A nanobody against a PASTA domain-containing protein from Amycolatopsis

A tryptophan sits in a loop of our target, a PASTA domain-containing protein from Amycolatopsis, just after a leucine, a serine and an asparagine. Nearby lies a strand with a pair of aspartates and a proline. What should a nanobody set against such a surface? Every structure and outcome here is computational: a prediction, not an assay, decides each answer.

The target sequence: MAKDNVSRKLNYGGSRQPVPKLVGLTAESALAASARAGVPVVAAGPGDDPRPLLAEHGTVVRQHPEAGHPLGLSNWVMVWTEQNGASEQEAPRVEGSE

The starting nanobody: QVQLVESGGGLVQAGGSLRLSCTASGRTSDIKDTAWFRQAPGKERDRVSAISKSGSITWYHDSVKGRFTISRDNAKNTVYLQMNSLKPEDTAVYYCAAISYSPSGSYPFEDYWGQGTQVTVSS

A model of the two together, with the target as the first chain:
Amino acid sequence: MAKDNVSRKLNYGGSRQPVPKLVGLTAESALAASARAGVPVVAAGPGDDPRPLLAEHGTVVRQHPEAGHPLGLSNWVMVWTEQNGASEQEAPRVEGSE
Amino acid sequence: QVQLVESGGGLVQAGGSLRLSCTASGRTSDIKDTAWFRQAPGKERDRVSAISKSGSITWYHDSVKGRFTISRDNAKNTVYLQMNSLKPEDTAVYYCAAISYSPSGSYPFEDYWGQGTQVTVSS
Repeated sequence: MAKDNVSRKLNYGGSRQPVPKLVGLTAESALAASARAGVPVVAAGPGDDPRPLLAEHGTVVRQHPEAGHPLGLSNWVMVWTEQNGASEQEAPRVEGSE
Repeated sequence: QVQLVESGGGLVQAGGSLRLSCTASGRTSDIKDTAWFRQAPGKERDRVSAISKSGSITWYHDSVKGRFTISRDNAKNTVYLQMNSLKPEDTAVYYCAAISYSPSGSYPFEDYWGQGTQVTVSS
């Protein structure tokens, strides 16, 4: 395993706590897990720009860094979430103007 | 091919203020997050603060919360660290670091570092 994007970072001081496993959790549970670990968590926005993770963001399907790895330069773990079917799924078609 | 240059360091008395700047040049359009680190003699390089590309997410080490403020001006490719209520323990070389997209445009990112600027806080 020669390619390792986490290994490119320099030895940073500060938090050395391993990133918790967040994949598979709801956003609410991921927020709780990150708080217990003392590891900030953010949601991936457009273009992977960080945005606040909110409890209603659905289920974590991907994270970076991976569980057990140290944090990178930004000192937060990013999660990608999927929200499907159970919430505001598509824009309502308002035909009721008649 | 991103170059980062820190400026604004110097000697200041405890309780004073300094504003550090980190200006990027080169392929700056790919820069995502930017962070400040500091290293005191004989110590590991420690995290100070970070800011996302849009500025919507910031992070601060507990030892600087309420005293330091990170901000950015993307039109000038510059990230600032406003340091107020400085203490002797803030004495360090301050480095900015930027994360950019790899050539593939996703994770992993490339890291870039400045050469540092000295901040000395006297009692």

Numbering runs sequentially along each chain, without an antibody scheme. At the outset, the binder's CDR2 lies against target D49, P50 and W76, while its framework and CDR3 meet target L73. All edits are to the binder. Each mutant is built from and compared with the parent sequence, the best design so far, and its edits are dropped unless it becomes the new parent.

1. Will S54→N + A98→V let the binder engage the target more strongly? No, less strongly, the prediction says. In CDR2, S54 hydrogen-bonds to target D49 through both backbone and hydroxyl, whereas asparagine only grazes it. Position 98 in CDR3 loses its faint contact with target L73, and the binder shifts. A short hydroxyl may suit the aspartate better than a longer amide, though the valine could share the blame.

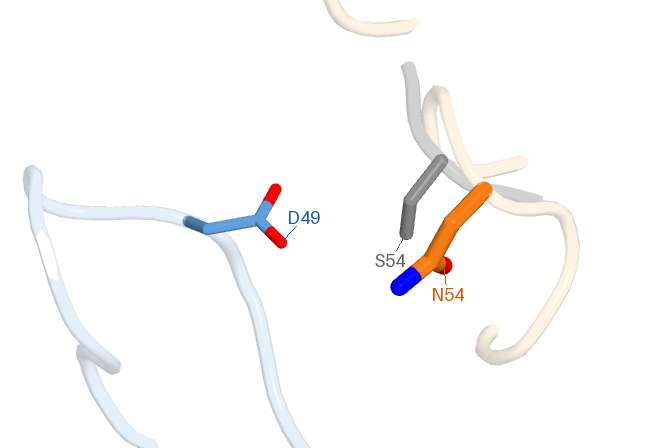
S54→N beside target D49, with the old side chain gray, the new one orange and target residues blue. Here and below, any dashes link polar atoms that lie close in one sampled model; the text follows the consensus of the predictions, so the two can differ.

2. If we introduce D33→L + W59→M + A98→M, should we expect the binder to improve? No, expect a decline. Leucine at CDR1 position 33 still rests on target S74 and W76 but cannot make the aspartate's hydrogen bond to S74. Methionine 59 keeps the tryptophan's partners, target P40, N75 and W76, while methionine 98 has none. The pose moves and binder A50 leaves S74 and W76, losses that new contacts from binder Y101 apparently cannot repay.

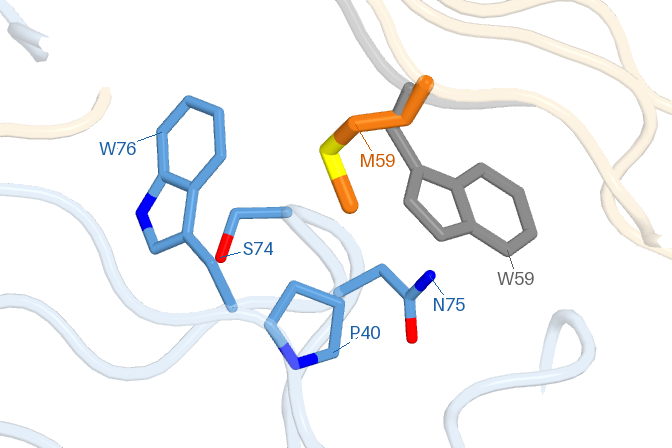
W59→M among target P40, S74, N75 and W76.

3. Good or bad for predicted binding: K32→R + I51→Y? Very bad. In the parent, K32 of CDR1 only brushes target G47, and I51 of CDR2 only brushes target W76. The mutant cannot be placed reliably on the target, and such slight contacts do not explain why.

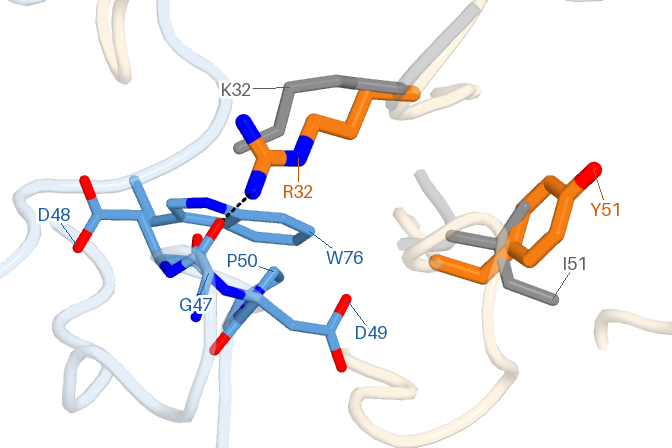
K32→R + I51→Y near target G47, D48, D49, P50 and W76.

4. Is the effect of S52→W + Y107→F on predicted affinity positive, negative or null? Strongly negative, with no trustworthy pose. Binder S52 nestles against target P50 and W76, where a bulky indole probably has no room. In CDR3, Y107 lies on target H64 and W80, and phenylalanine removes only its hydroxyl, but we cannot separate the two edits.

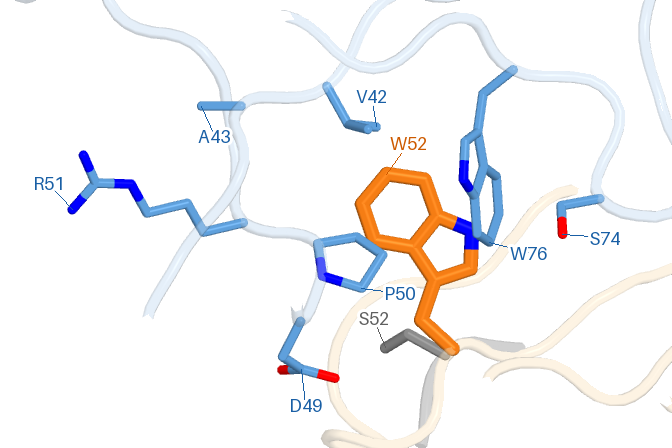
S52→W laid onto the parent's pose, near target D49, P50 and W76.

5. Is P108→N + E110→W harmful or helpful? Very harmful, by the prediction. Neither CDR3 position holds a lasting contact with the target in the parent, yet the mutant finds no convincing placement. The contacts offer no reason, though replacing a rigid proline and adding a large ring might reshape the loop.

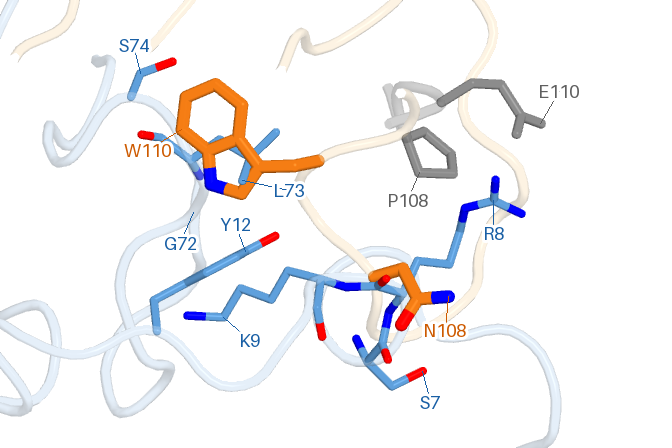
P108→N + E110→W laid onto the parent's pose, near target R8, K9, Y12 and L73.

6. Would you say D33→Y + Y107→F pushes predicted affinity up or down? Far down, and the pose is uncertain. Tyrosine puts a large ring where binder D33 bonds to target S74 and lies against W76, so crowding is plausible. Y107→F also appears in mutant 4, however, and remains a suspect.

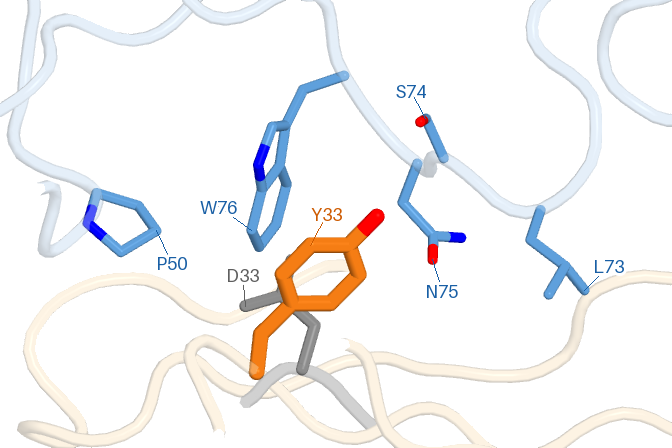
D33→Y near target P50, S74, N75 and W76.

7. Will S54→R + I57→D + T58→F give the binder a firmer hold? No, a far weaker one is predicted, with no dependable pose. Binder I57 sits among target V42, P50, R51, P52 and W76, a largely nonpolar patch where a carboxylate would probably be costly to bury. The mutant also gives up the serine that bonds to target D49 and enlarges T58, which only skims target W76.

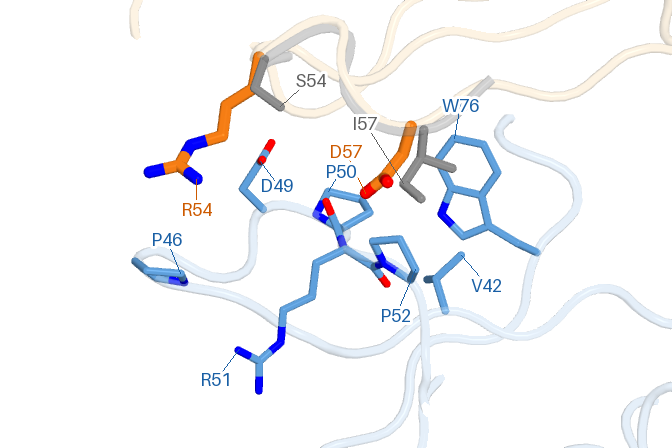
I57→D + S54→R laid onto the parent's pose, near target V42, D49, P50 and W76.

8. Should we expect an improvement from D33→Q + A97→L? No, expect a decline. Glutamine still meets target W76, but bonds to the backbone of target N75 in place of S74. Leucine 97 in CDR3, although larger, has less contact with target L73 than alanine does. The binder shifts, its F37 leaving L73 and its A50 leaving S74 and W76, which suggests that the longer side chains unseat this loop.

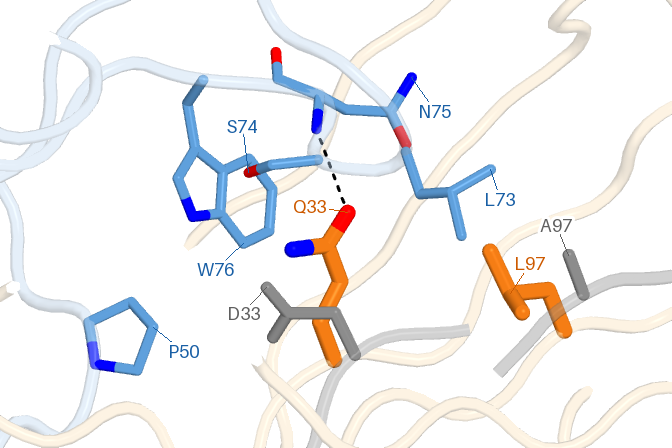
D33→Q + A97→L beside target L73, S74, N75 and W76.

9. Is S52→G + K53→R good or bad for modelled binding? Good. Glycine gives up the serine's packing on target P50 and W76, keeping only a light touch. Next door, where lysine merely grazes target D49, arginine hydrogen-bonds to it through its own backbone. Glycine may let CDR2 settle into that geometry, although neither edit is tested alone. This mutant becomes the parent sequence.

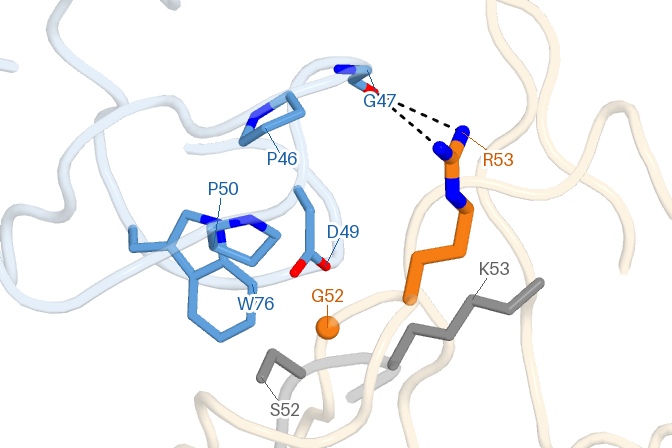
S52→G + K53→R near target D49, P50 and W76.

10. Is the computed effect of W59→L + G105→Y on affinity positive, negative or null? Strongly negative. At CDR2 position 59, leucine keeps target W76 but trades N75 for P40. In CDR3, G105 brushes target R62, and tyrosine finds no steady partner. Binder D33 also loses target S74, and binder F37 loses target L73. The broad indole may help seat the whole loop.

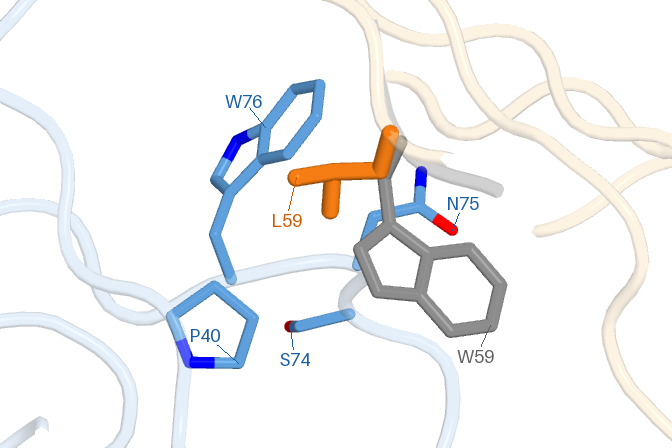
W59→L beside target P40, S74, N75 and W76.

11. Does S56→N + G105→Y harm or help? Neither, in the prediction. Binder S56 in CDR2 hydrogen-bonds to the backbone of target P50, while asparagine only skims target D49, P50 and R51. Tyrosine 105 just reaches target H64. That hydrogen bond seems dispensable, and the tolerated tyrosine makes W59→L the likelier culprit in mutant 10. The parent stays.

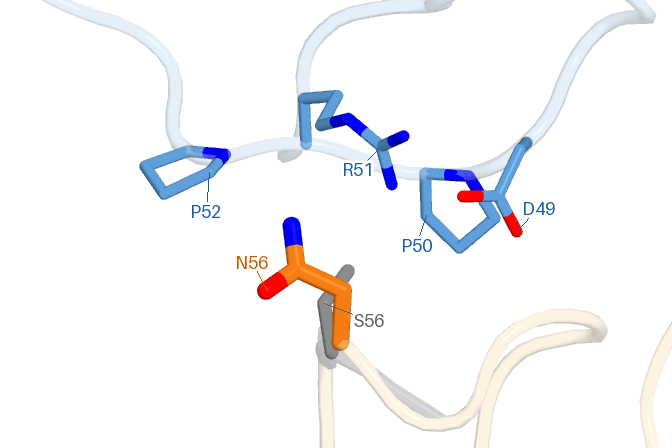
S56→N near target D49, P50, R51 and P52.

12. Which way do you think A35→G + G105→E pushes predicted affinity? Sharply down. Binder A35 in CDR1 lightly touches target L73, and glycine grazes target N75 instead. Glutamate 105 forms no lasting contact, even with target R62. The pose shifts, and binder D33 and A50 both lose their hold on target S74, so the missing methyl may help support this face.

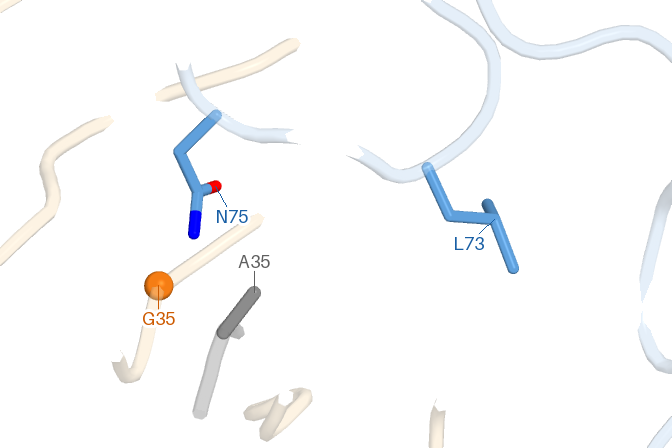
A35→G near target L73 and N75.

13. Will G52→S + I57→F let the binder engage more strongly? No, much less strongly, as modelled. Serine regains its packing on target P50 and W76. Phenylalanine keeps target V42, P50 and W76 but loses R51 and P52, perhaps because a flat ring fits less well than a branched chain. The binder moves, and although its S56 now bonds to target D49, its R53 no longer does.

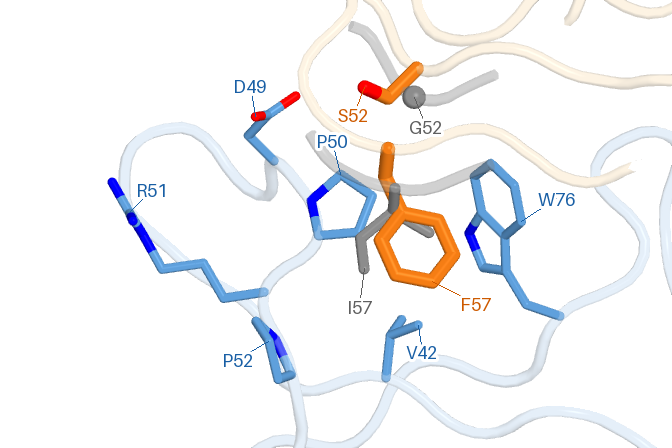
I57→F + G52→S among target V42, D49, P50, P52 and W76.

14. With G52→S + I99→D + Y107→S, should we expect a better binder? No, expect a steep decline. In CDR3, position 99 leaves target L73 to bond with target H64, and position 107 moves from H64 to target H69. Serine 52 ends up grazing L73. Binder K32 gains a salt bridge to target D48, but binder A50 loses target S74 and W76, and binder R53 loses its bond to target D49. New polar contacts seem poor payment for a displaced interface.

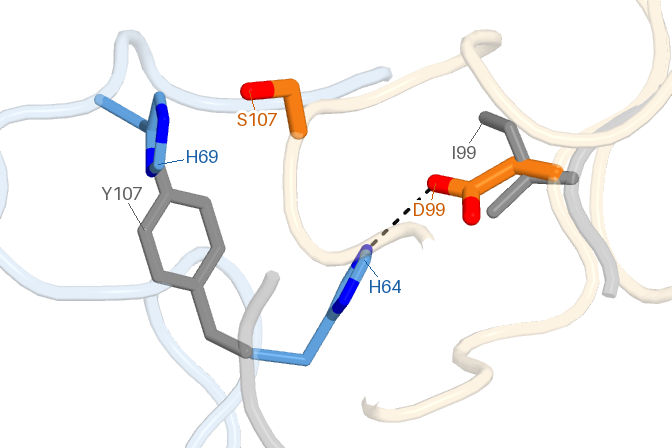
Y107→S + I99→D near target H64 and H69, with the old binder laid onto the new pose.

15. Good or bad for computed binding: A50→S + R53→W? Decidedly bad. Binder A50 in CDR2 fits against target S74 and W76, and serine keeps only W76. Tryptophan 53 brushes target D49 and P50 without the arginine's backbone bond. A hydroxyl may be unwelcome in the first spot, and the second loses a positive charge beside an aspartate.

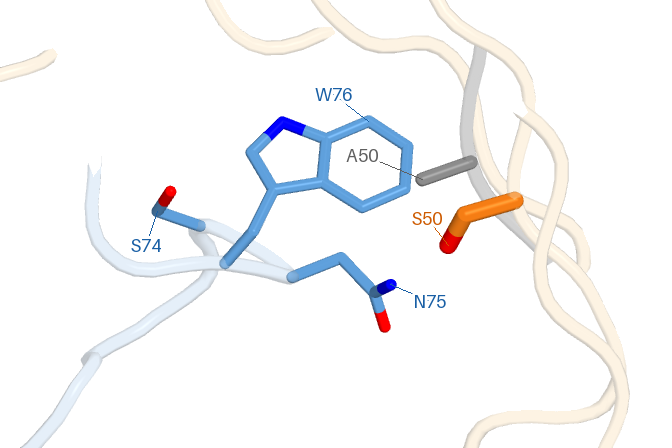
A50→S against target S74, N75 and W76.

16. Is the effect of S56→A + T58→I on predicted affinity positive, negative or null? Positive. Alanine gives up the hydrogen bond to the backbone of target P50, and isoleucine loses the threonine's faint contact with target W76. The contacts do not explain the gain, so perhaps CDR2 simply holds its shape better. Both edits pass into the parent sequence.

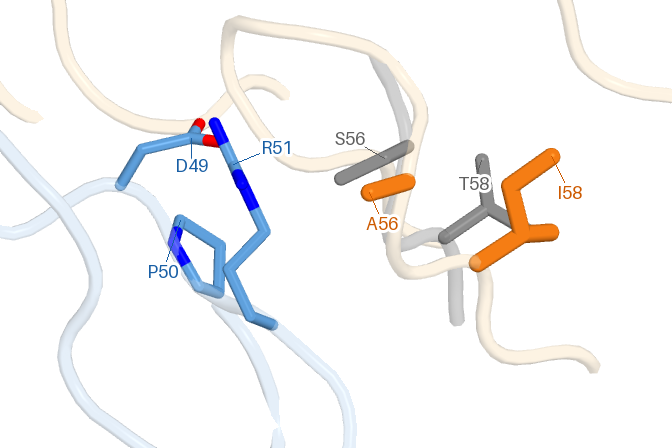
S56→A + T58→I near target D49, P50 and R51.

17. Is D33→S + G52→A + A56→P harmful or helpful? Very harmful, the prediction suggests. Serine 33 keeps target W76 but loses S74. Alanine 52 presses on target P50, and proline 56 on target P52. Binder K32 gains a salt bridge to target D49, but binder R53 loses its bond there, and binder R47 loses its bond to the backbone of target L71. As in mutants 13 and 14, a side chain at 52 accompanies the loss of the R53 bond.

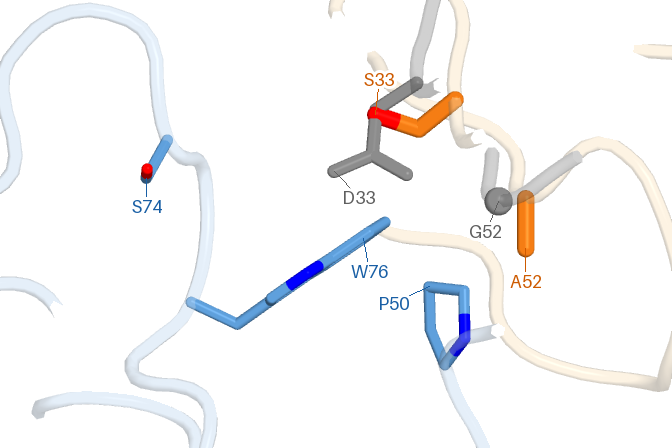
D33→S + G52→A near target P50, S74 and W76.

18. What is your guess for G52→R + I57→K + D111→E: predicted affinity up or down? A long way down, with no credible pose. Arginine replaces the glycine beside target P50 and W76, and lysine brings charge to the isoleucine's nonpolar patch, near target R51. Glutamate lengthens a CDR3 residue that rests on target L73. Crowding and buried charge are both plausible causes.

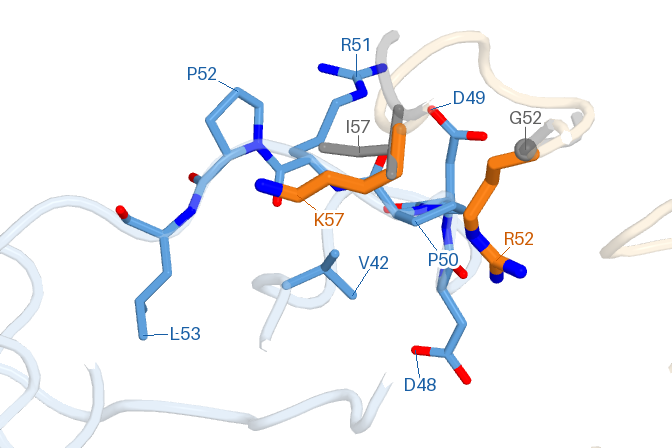
I57→K + G52→R laid onto the parent's pose, near target V42, D49, P50 and R51.

19. Will I99→L + Y101→R + Y107→R let the binder engage the target more strongly? Yes, more strongly, by the prediction. Leucine preserves the nonpolar contact with target L73. Arginine 101 keeps the tyrosine's contact with target D48 and adds G47, where a positive charge plausibly suits the acidic strand. Arginine 107 gives up the bond and packing with target H64, while binder F109 gains target W80 and binder K32 gains target D48 and M78. The credit belongs to the set, and we keep all three.

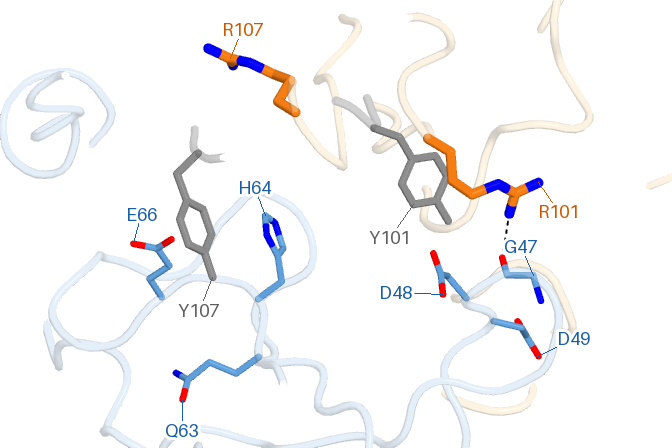
Y101→R + Y107→R near target G47, D48, D49 and H64.

Mutant 19 is the best design overall, with a confidently modelled interface and far better predicted binding than the start. It carries S52→G + K53→R + S56→A + T58→I + I99→L + Y101→R + Y107→R.

Its sequence: QVQLVESGGGLVQAGGSLRLSCTASGRTSDIKDTAWFRQAPGKERDRVSAIGRSGAIIWYHDSVKGRFTISRDNAKNTVYLQMNSLKPEDTAVYYCAALSRSPSGSRPFEDYWGQGTQVTVSS

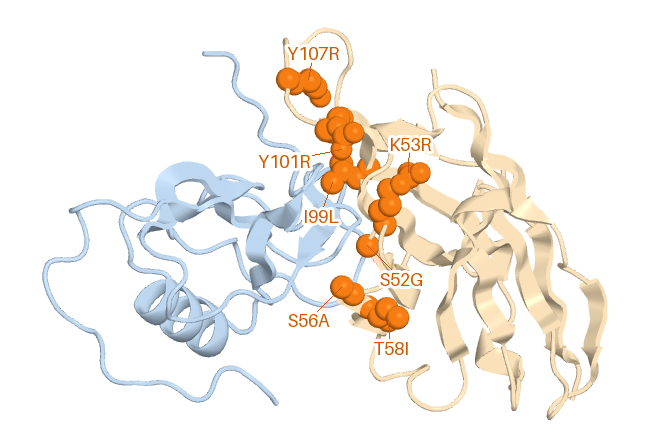
The final complex, with the target pale blue, the binder pale orange and side chains that differ from the start as orange spheres.

So what does this target want? Since edits always come in groups, each preference is an inference. Around target S74, N75 and W76, the predictions favor an aspartate at binder position 33 to bond with S74, a small alanine at 50 and a broad tryptophan at 59. Target L73 takes mostly nonpolar partners in binder A35, F37 and a leucine or isoleucine at 99. Framework R47, never edited, bonds to target N75 and the nearby backbone.

Along the target's acidic strand, the predictions favor glycine at binder 52, arginine at 53 and serine at 54 beside D49, and arginine at 101 beside D48. The patch around target V42 and P50 calls for a branched, nonpolar isoleucine at 57, while binder F109 covers target H64 and W80. They disfavor bulk at 52, charge or a ring at 57, and new polar contacts bought at the cost of the fit around target S74 and W76.